User: How does this minibinder sit on its target, a bacterial arsenate reductase?

Target: MLLICYPKCSTCQKAKKWLDGKDIAYTERNIAEENPTYEELKEWYEKSGLPLKKFFNTSGLLYKSMQLKDKLPGMGEEEQLKLLATDGMLVKRPLVVDGDTVLTGFREVEWTEKLLS

Starting design: GPTEGLTLRERIEWYEEYLRDPDIEFTPDLAEDFLENFLEALLLFRDRGLLSTRDVERIFRRMHRKLKRVVAGDPAVSREAEERLAFFIDFIQ

In silico complex, binder last:
């Protein structure tokens, strides 16, 4: 299991505490130091079945400053994936990749259903 | 990037504008993300020695109250914002 986090992200720390409390092993990756590549994001997006918007940190300062709320509807999927790959601070965290399971953001009910059952 | 060099006041004003945006529909997820992103901004200023831990907590609590007023009409979102406060305050310490 790969867990992609930002050290100052409190939700990431909550997710790690939940994983540790369930005795689930994971490899932690710092989203700012080793941001997701285009190839990784494309694979994870395609496996997840999630809307591509779910991979964006939509309340983030970078998202707002780039006016992505207004621009994203006019961007193709390839352009959005390339954009996400330019800066890890654009990417929703925490991000879990475990085989074919990909989760964005921490929701205890969803993580229980997808990672424990 | 585009947010480099913003003052603390400018960052606070950005988040206050976000709260006033009529096109934003807060969900429990978005309310959590809002508070987390705001806290991250404050912690960067603390790392630079520009805010104390007490300053971060005071400023964060003020923004949390503003969010609570905006989402007061939505019980699920209001509950999320309230339940997460203790977690965020503990994380600041």
């Amino acid at each position: 299991m790969l867990l992609i986090c930002y050290p100052k992200c409190s939700t990431c720390q909550k997710a790690k505490k939940w994983l540790d409390g369930k005795d689930i092993a994971y490899t932690e990756r710092n989203i700012a130091e080793e941001n997701p590549t285009y190839e990784e994001l494309k694979e994870w997006y395609e496996k997840s079945g999630l809307p591509l918007k779910k991979f964006f940190n939509t309340s983030g300062l970078l998202y707002k400053s780039m006016q992505l709320k207004d621009k994203l509807p006019g961007m193709g999927e390839e352009e959005q994936l390339k954009l996400l790959a330019t800066d890890g601070m654009l990417v929703k965290r925490p991000l879990v990749v475990d085989g074919d399971t990909v989760l964005t953001g921490f929701r205890e009910v969803e993580w229980t259903e997808k990672l424990l059952s | 990037g585009p947010t480099e060099g913003l003052t603390l006041r400018e960052r606070i004003e950005w988040y206050e504008e976000y709260l006033r945006d009529p096109d934003i529909e807060f969900t429990p997820d978005l309310a959590e993300d809002f508070l987390e992103n705001f806290l991250e901004a404050l912690l960067l200023f603390r790392d630079r020695g520009l805010l104390s831990t007490r300053d971060v907590e005071r400023i964060f609590r003020r923004m949390h109250r503003k969010l609570k007023r905006v989402v007061a009409g939505d019980p699920a979102v209001s509950r999320e914002a309230e339940e997460r406060l203790a977690f965020f305050i503990d994380f600041i310490q």

Reply: The structures and binding outcomes here are all predictions, with no measurements behind them. The binder's second helix runs through the middle of the site, where Asn37 hydrogen-bonds to target Asn57 and Ser59, and Glu40 pairs with target Arg93. Its first helix covers target Leu61, while phenylalanines on its fourth lie along the target stretch from Lys8 to Lys14. This design is the initial incumbent.

User: Does editing the binder with P2H, W14Y and P28E enhance binding?

Reply: No, predicted binding is essentially unaltered, so the incumbent stays. His2 meets target Leu62 as proline does. Tyr14 keeps target Leu61 and trades Lys64 for Ser65, while Glu28 only grazes target Arg107.

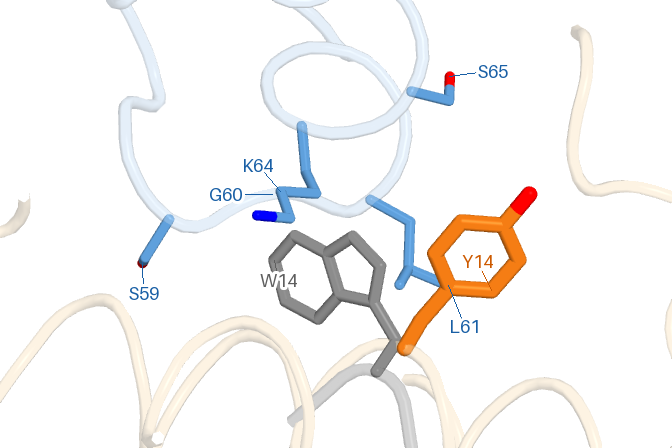
W14Y near target Leu61, Lys64 and Ser65, with the old side chain gray, the new one orange and target residues blue. These views use one predicted model apiece and draw its polar contacts as dashes; the discussion ignores those that don't recur across predictions.

User: Would you expect D23E to loosen the binder's hold?

Reply: No, the modelled hold is about the same, and the edit is not kept. Either acid in this loop forms a salt bridge with target Lys69, so the extra length seems unimportant.

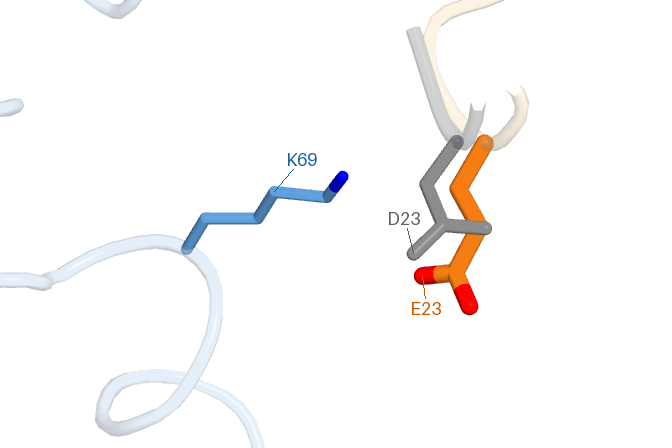
D23E beside target Lys69.

User: Would D23Y with E40H count as affinity-maturing?

Reply: No, it erodes predicted affinity. The edits remove the acids that pair with target Lys69 and Arg93, and the candidate has no reliable placement. Either lost charge could be responsible.

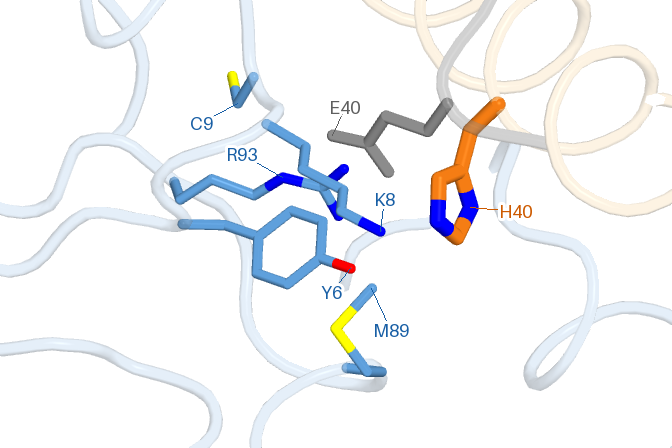
E40H among target Tyr6, Lys8 and Arg93.

User: Would F91L bind better or worse than the incumbent?

Reply: Worse, by prediction. Binder Phe91, on the fourth helix, rests against target Lys8, Ser10 and Gln13. With leucine the docking is uncertain, but this lone edit suggests that a smaller, branched side chain cannot replace the ring's broad face.

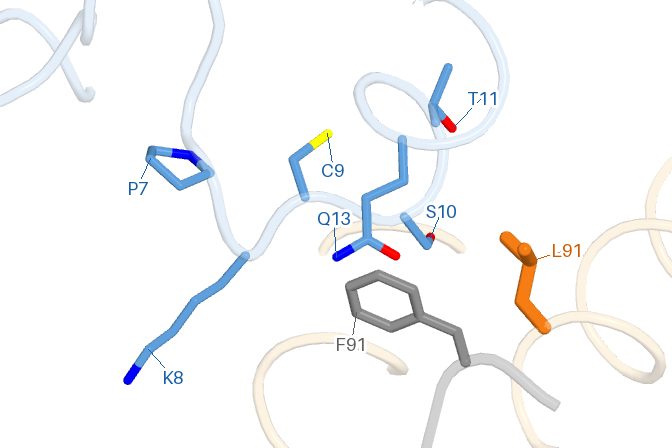
F91L beside target Lys8, Ser10 and Gln13.

User: Can you tell me whether E40M with F91W improves or worsens binding?

Reply: It worsens computed binding, and no clear arrangement emerges. Methionine cannot reproduce the salt bridge from binder Glu40 to target Arg93, and tryptophan may be too bulky at position 91. Their effects cannot be separated here.

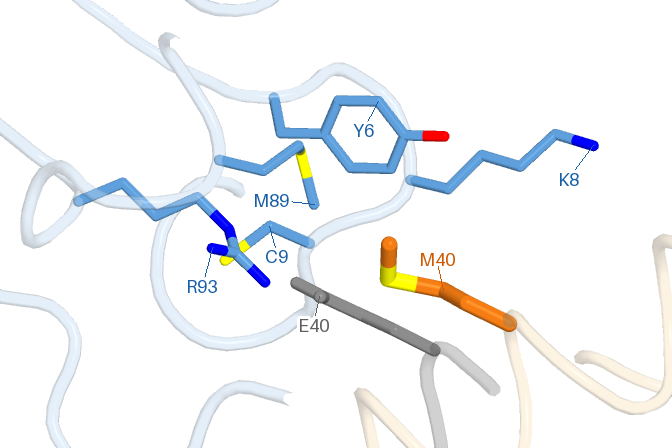
E40M among target Tyr6, Lys8 and Arg93.

User: Does the candidate with N37D and E80H enhance binding?

Reply: No, it is predicted to reduce binding, with no dependable pose. Unlike binder Asn37, aspartate has no side-chain hydrogen-bond donor to offer near target Asn57 and Ser59. That seems the likelier cause, since binder Glu80 has no stable target contact in the incumbent, though neither edit is isolated.

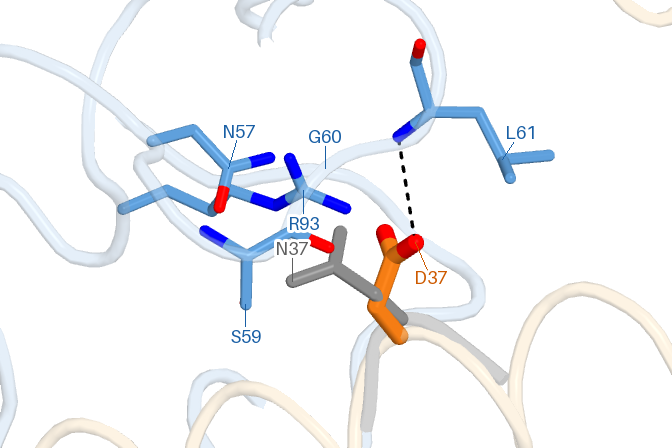
N37D near target Asn57, Ser59 and Arg93.

User: Would you expect N37T with F91Y to loosen the hold?

Reply: Yes, the predicted hold loosens. Threonine may be too short for asparagine's bonds to target Asn57 and Ser59, and tyrosine adds a hydroxyl to a ring already lying against the target. With the placement unresolved, both explanations are inferences.

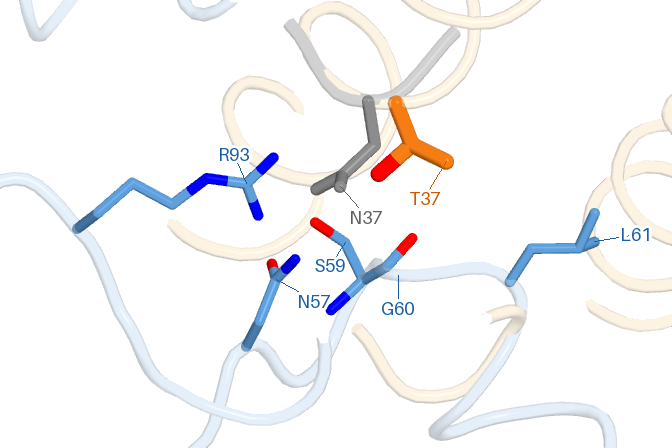
N37T overlaid on the earlier design's pose, near target Asn57 and Ser59.

User: Would D23Y with E40L mature affinity?

Reply: No, computed affinity declines, and the binding geometry is unclear. Leucine might preserve some of binder Glu40's packing against target Tyr6 and Lys8, but neither new residue can form the salt bridges to target Lys69 and Arg93.

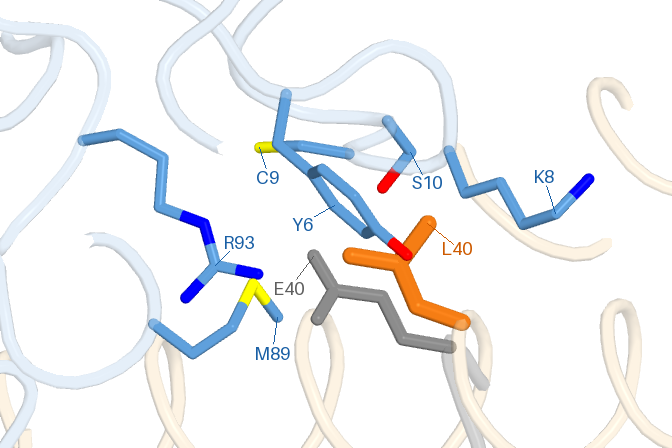
E40L overlaid on the earlier design's pose, near target Tyr6, Lys8 and Arg93.

User: Would P28E, D33M and E36S together bind better or worse than the incumbent?

Reply: Better, the predictions say, and this candidate becomes the incumbent. All three sit on the second helix. Met33 gives up aspartate's salt bridge to target Lys92 but lies against target Asn57, Thr58, Ser59 and Lys92, retaining the backbone bond to Ser59. Ser36 hydrogen-bonds to target Ser10 and Thr11, whereas glutamate touches Cys9 and bonds to Thr11. Glu28 only brushes target Arg107.

Nearby, binder Asp29 switches from target Arg107 to Lys92, and binder Glu32 also loses its bridge to Arg107. Added packing and a compact polar fit plausibly outweigh the losses, though no single edit can take the credit.

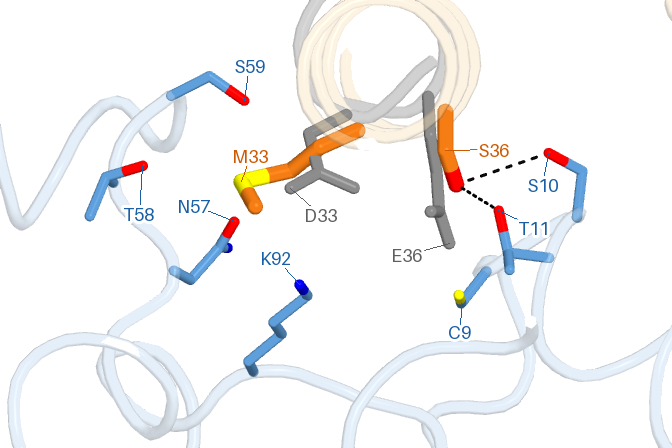
D33M and E36S with target Ser10, Thr11, Asn57, Ser59 and Lys92.

User: Does M33Y with F87N improve or worsen binding?

Reply: It greatly worsens predicted binding, leaving no trustworthy pose. A rigid tyrosine may not fit where flexible Met33 follows the target loop around Ser59, and asparagine removes the ring that covers target Ser10 and Lys14.

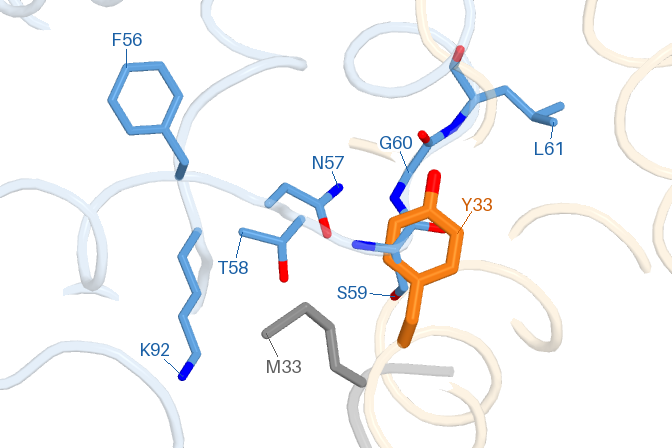
M33Y overlaid on the earlier design's pose, near target Asn57, Ser59 and Lys92.

User: Do D23R, I24V and L44Y enhance binding?

Reply: No, modelled binding falls sharply. Arg23 puts a positive charge where aspartate pairs with target Lys69, and Tyr44 adds bulk where leucine meets target Lys8. Binder Ile24 hardly reaches the target. Repulsion or crowding is plausible, but the candidate cannot be placed reliably.

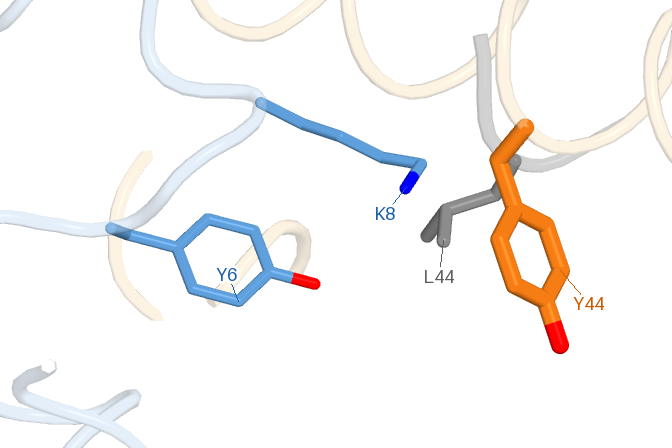
L44Y overlaid on the earlier design's pose, beside target Tyr6 and Lys8.

User: Would you expect W14Y with H64Y to loosen the hold?

Reply: Yes, it is predicted to loosen greatly, with no settled docking. Binder Trp14 covers target Leu61 and Lys64, while binder His64, on the third helix, has no lasting target contact. Since W14Y also appears in a neutral candidate, H64Y or the combination may be responsible. The contacts do not explain the size of the drop.

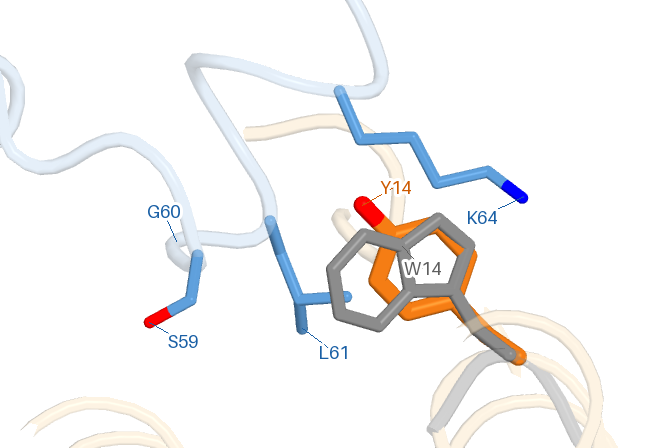
W14Y overlaid on the earlier design's pose, near target Leu61 and Lys64.

User: Would R11V be considered affinity-maturing?

Reply: Yes, predicted affinity rises by a large margin, and R11V joins the incumbent. Both side chains touch target Leu61 from the first helix, but compact, nonpolar valine probably suits that leucine better than a long, charged arginine. Binder Tyr15 gains a hydrogen bond to the backbone of target Ser59, and binder Asn37 gains packing against target Gly60. Binder Thr3 and Asp47 lose packing against target Leu61 and Lys8, respectively, so the interface may settle a little differently.

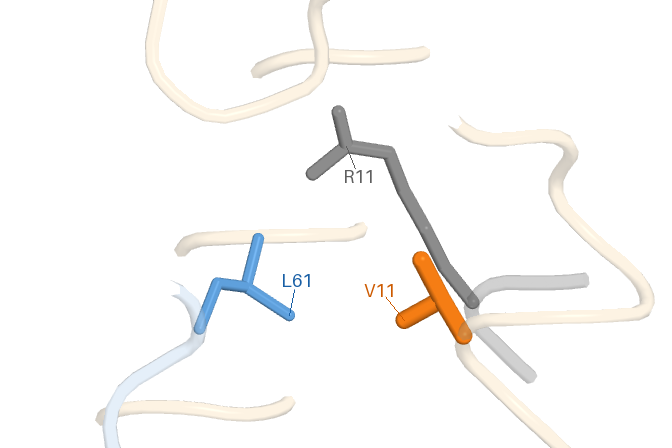
R11V beside target Leu61.

User: Would L6Y with R84V bind better or worse than that incumbent?

Reply: Better in the predictions, so both edits carry forward. Binder Arg84 touches target Lys14, bringing like charges together, whereas valine is neutral and only skims it. Binder Phe88 gains contact with that lysine, while Phe87 leaves target Ser10. Binder position 6 stays marginal, grazing target Ser65 instead of Leu61. Relief of repulsion is a reasonable inference, though R84V is not tested alone.

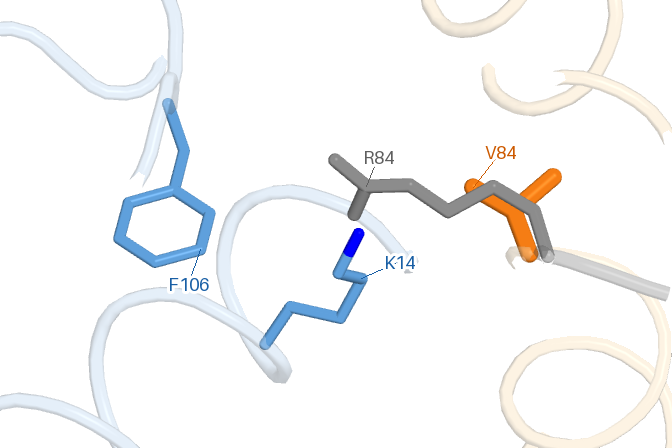
R84V near target Lys14 and Phe106.

User: Can you tell me whether L39M, E40R and V84K improve or worsen binding?

Reply: They worsen computed binding severely. Arg40 touches target Met89, abandoning glutamate's contacts with target Tyr6, Lys8 and Arg93. Lys84 returns a positive charge beside target Lys14, and Met39 loses leucine's faint contact with target Ser10. Binder Tyr18 gains a bond to target Thr58, but binder Glu28 and Glu32 lose salt bridges. Extra positive charge appears ill suited to this basic surface.

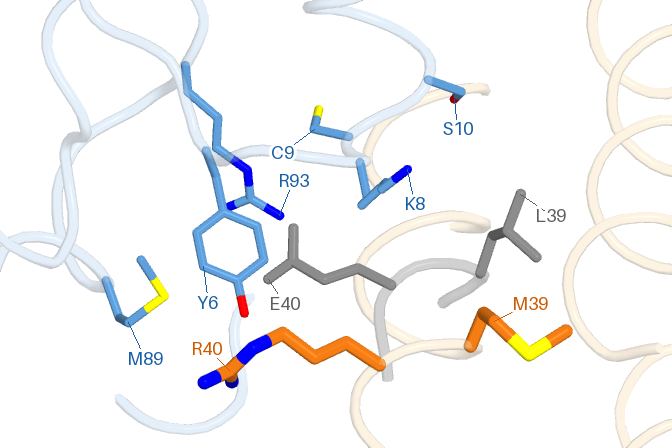
E40R and L39M with target Tyr6, Lys8, Ser10, Met89 and Arg93.

User: Does combining Y18H, S36L and E80A enhance binding?

Reply: No, expected binding is much reduced. Leu36 still touches target Ser10 and Thr11 but loses serine's hydrogen bonds to their backbones and side chains. Ala80 removes a salt bridge that Glu80 makes to target Arg107 in this incumbent. His18 stays against target Ser59 and adds a bond to target Lys64, yet binder Met33 and Asn37 lose their bonds to Ser59. The lost polar contacts probably outweigh the gain.

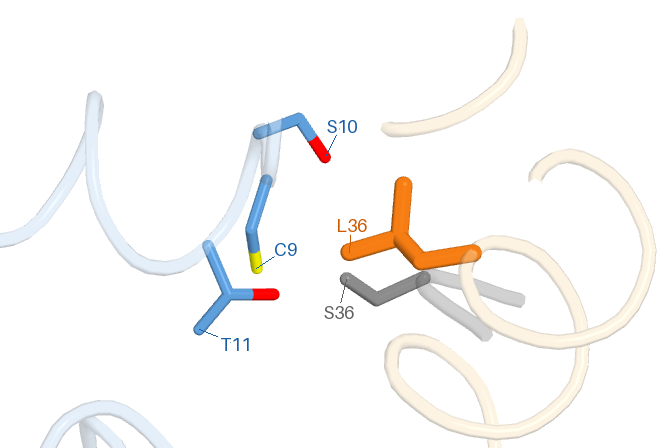
S36L beside target Cys9, Ser10 and Thr11.

User: Would you expect D29S, M33F and E40F to loosen the hold?

Reply: Yes, the modelled hold is far looser, and the pose is undetermined. Binder Asp29 and Glu40 supply the charges that pair with target Lys92 and Arg93, and both are removed. A ring replacing binder Met33 may also crowd the target loop around Ser59.

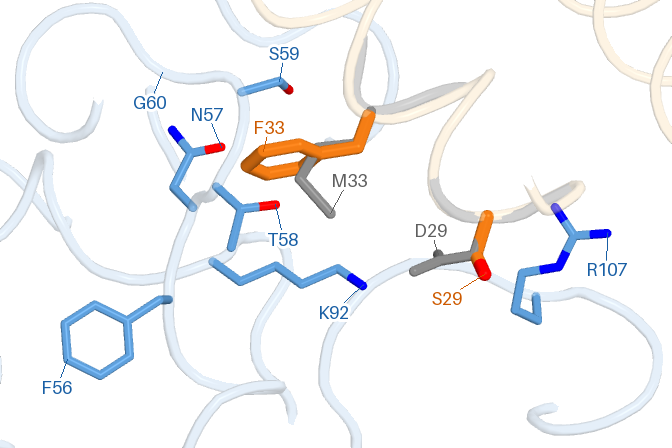
M33F and D29S overlaid on the earlier design's pose, near target Ser59, Lys92 and Arg107.

User: Would D21Y with E40D be an affinity-maturing change?

Reply: No, it erodes predicted affinity. Tyr21 touches target Lys69 without aspartate's salt bridge. Asp40 keeps the bridge to target Arg93 but leaves target Tyr6 and Lys8 for Cys9 and Ser10. It bonds to the Ser10 backbone while binder Ser36 loses that bond, and binder Asn37 loses its bond to Arg93. Glutamate's reach may therefore matter alongside its charge, although D21Y could also explain the decline.

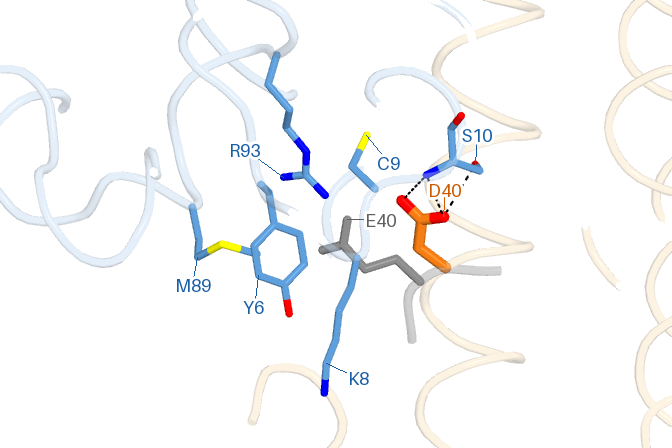
E40D among target Tyr6, Lys8, Cys9, Ser10 and Arg93.

User: Which design ranks best overall?

Reply: The incumbent carrying L6Y, R11V, P28E, D33M, E36S and R84V, which has a confidently modelled interface and is predicted to bind far better than the start.

Its sequence: GPTEGYTLREVIEWYEEYLRDPDIEFTEDLAEMFLSNFLEALLLFRDRGLLSTRDVERIFRRMHRKLKRVVAGDPAVSREAEEVLAFFIDFIQ

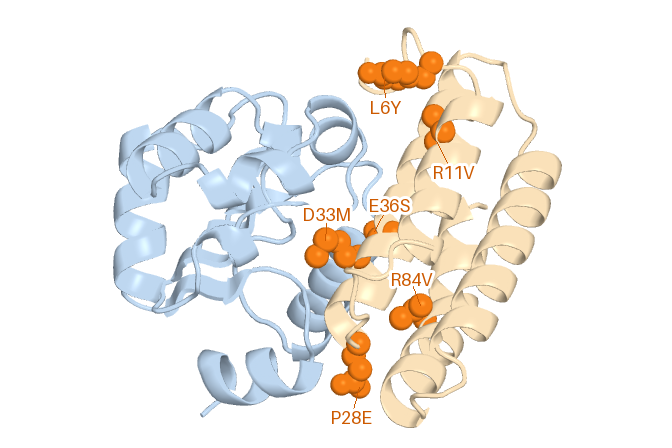
The whole final complex, with the target pale blue, the binder pale orange and side chains that differ from the start as orange spheres.

User: What does this target want from a binder?

Reply: The predictions favor a precise polar center on the second helix: small Ser36 against target Ser10 and Thr11, the Asn37 amide at target Asn57 and Ser59, and Glu40 reaching target Arg93. Around it they favor nonpolar packing, with Val11 and Trp14 on target Leu61, flexible Met33 along the target's Ser59 loop, and phenylalanines at binder positions 87, 88 and 91. Single edits support Val11 and Phe91, while the other preferences rest on grouped edits or contacts.

At the rim, they favor acids facing the target's lysines and arginines, with either aspartate or glutamate serving at binder position 23, and a neutral residue at 84. They argue against positive charge at binder positions 23, 40 or 84, rings at 33, leucine at 36, and replacing Asn37, Glu40 or Phe91, even with close relatives.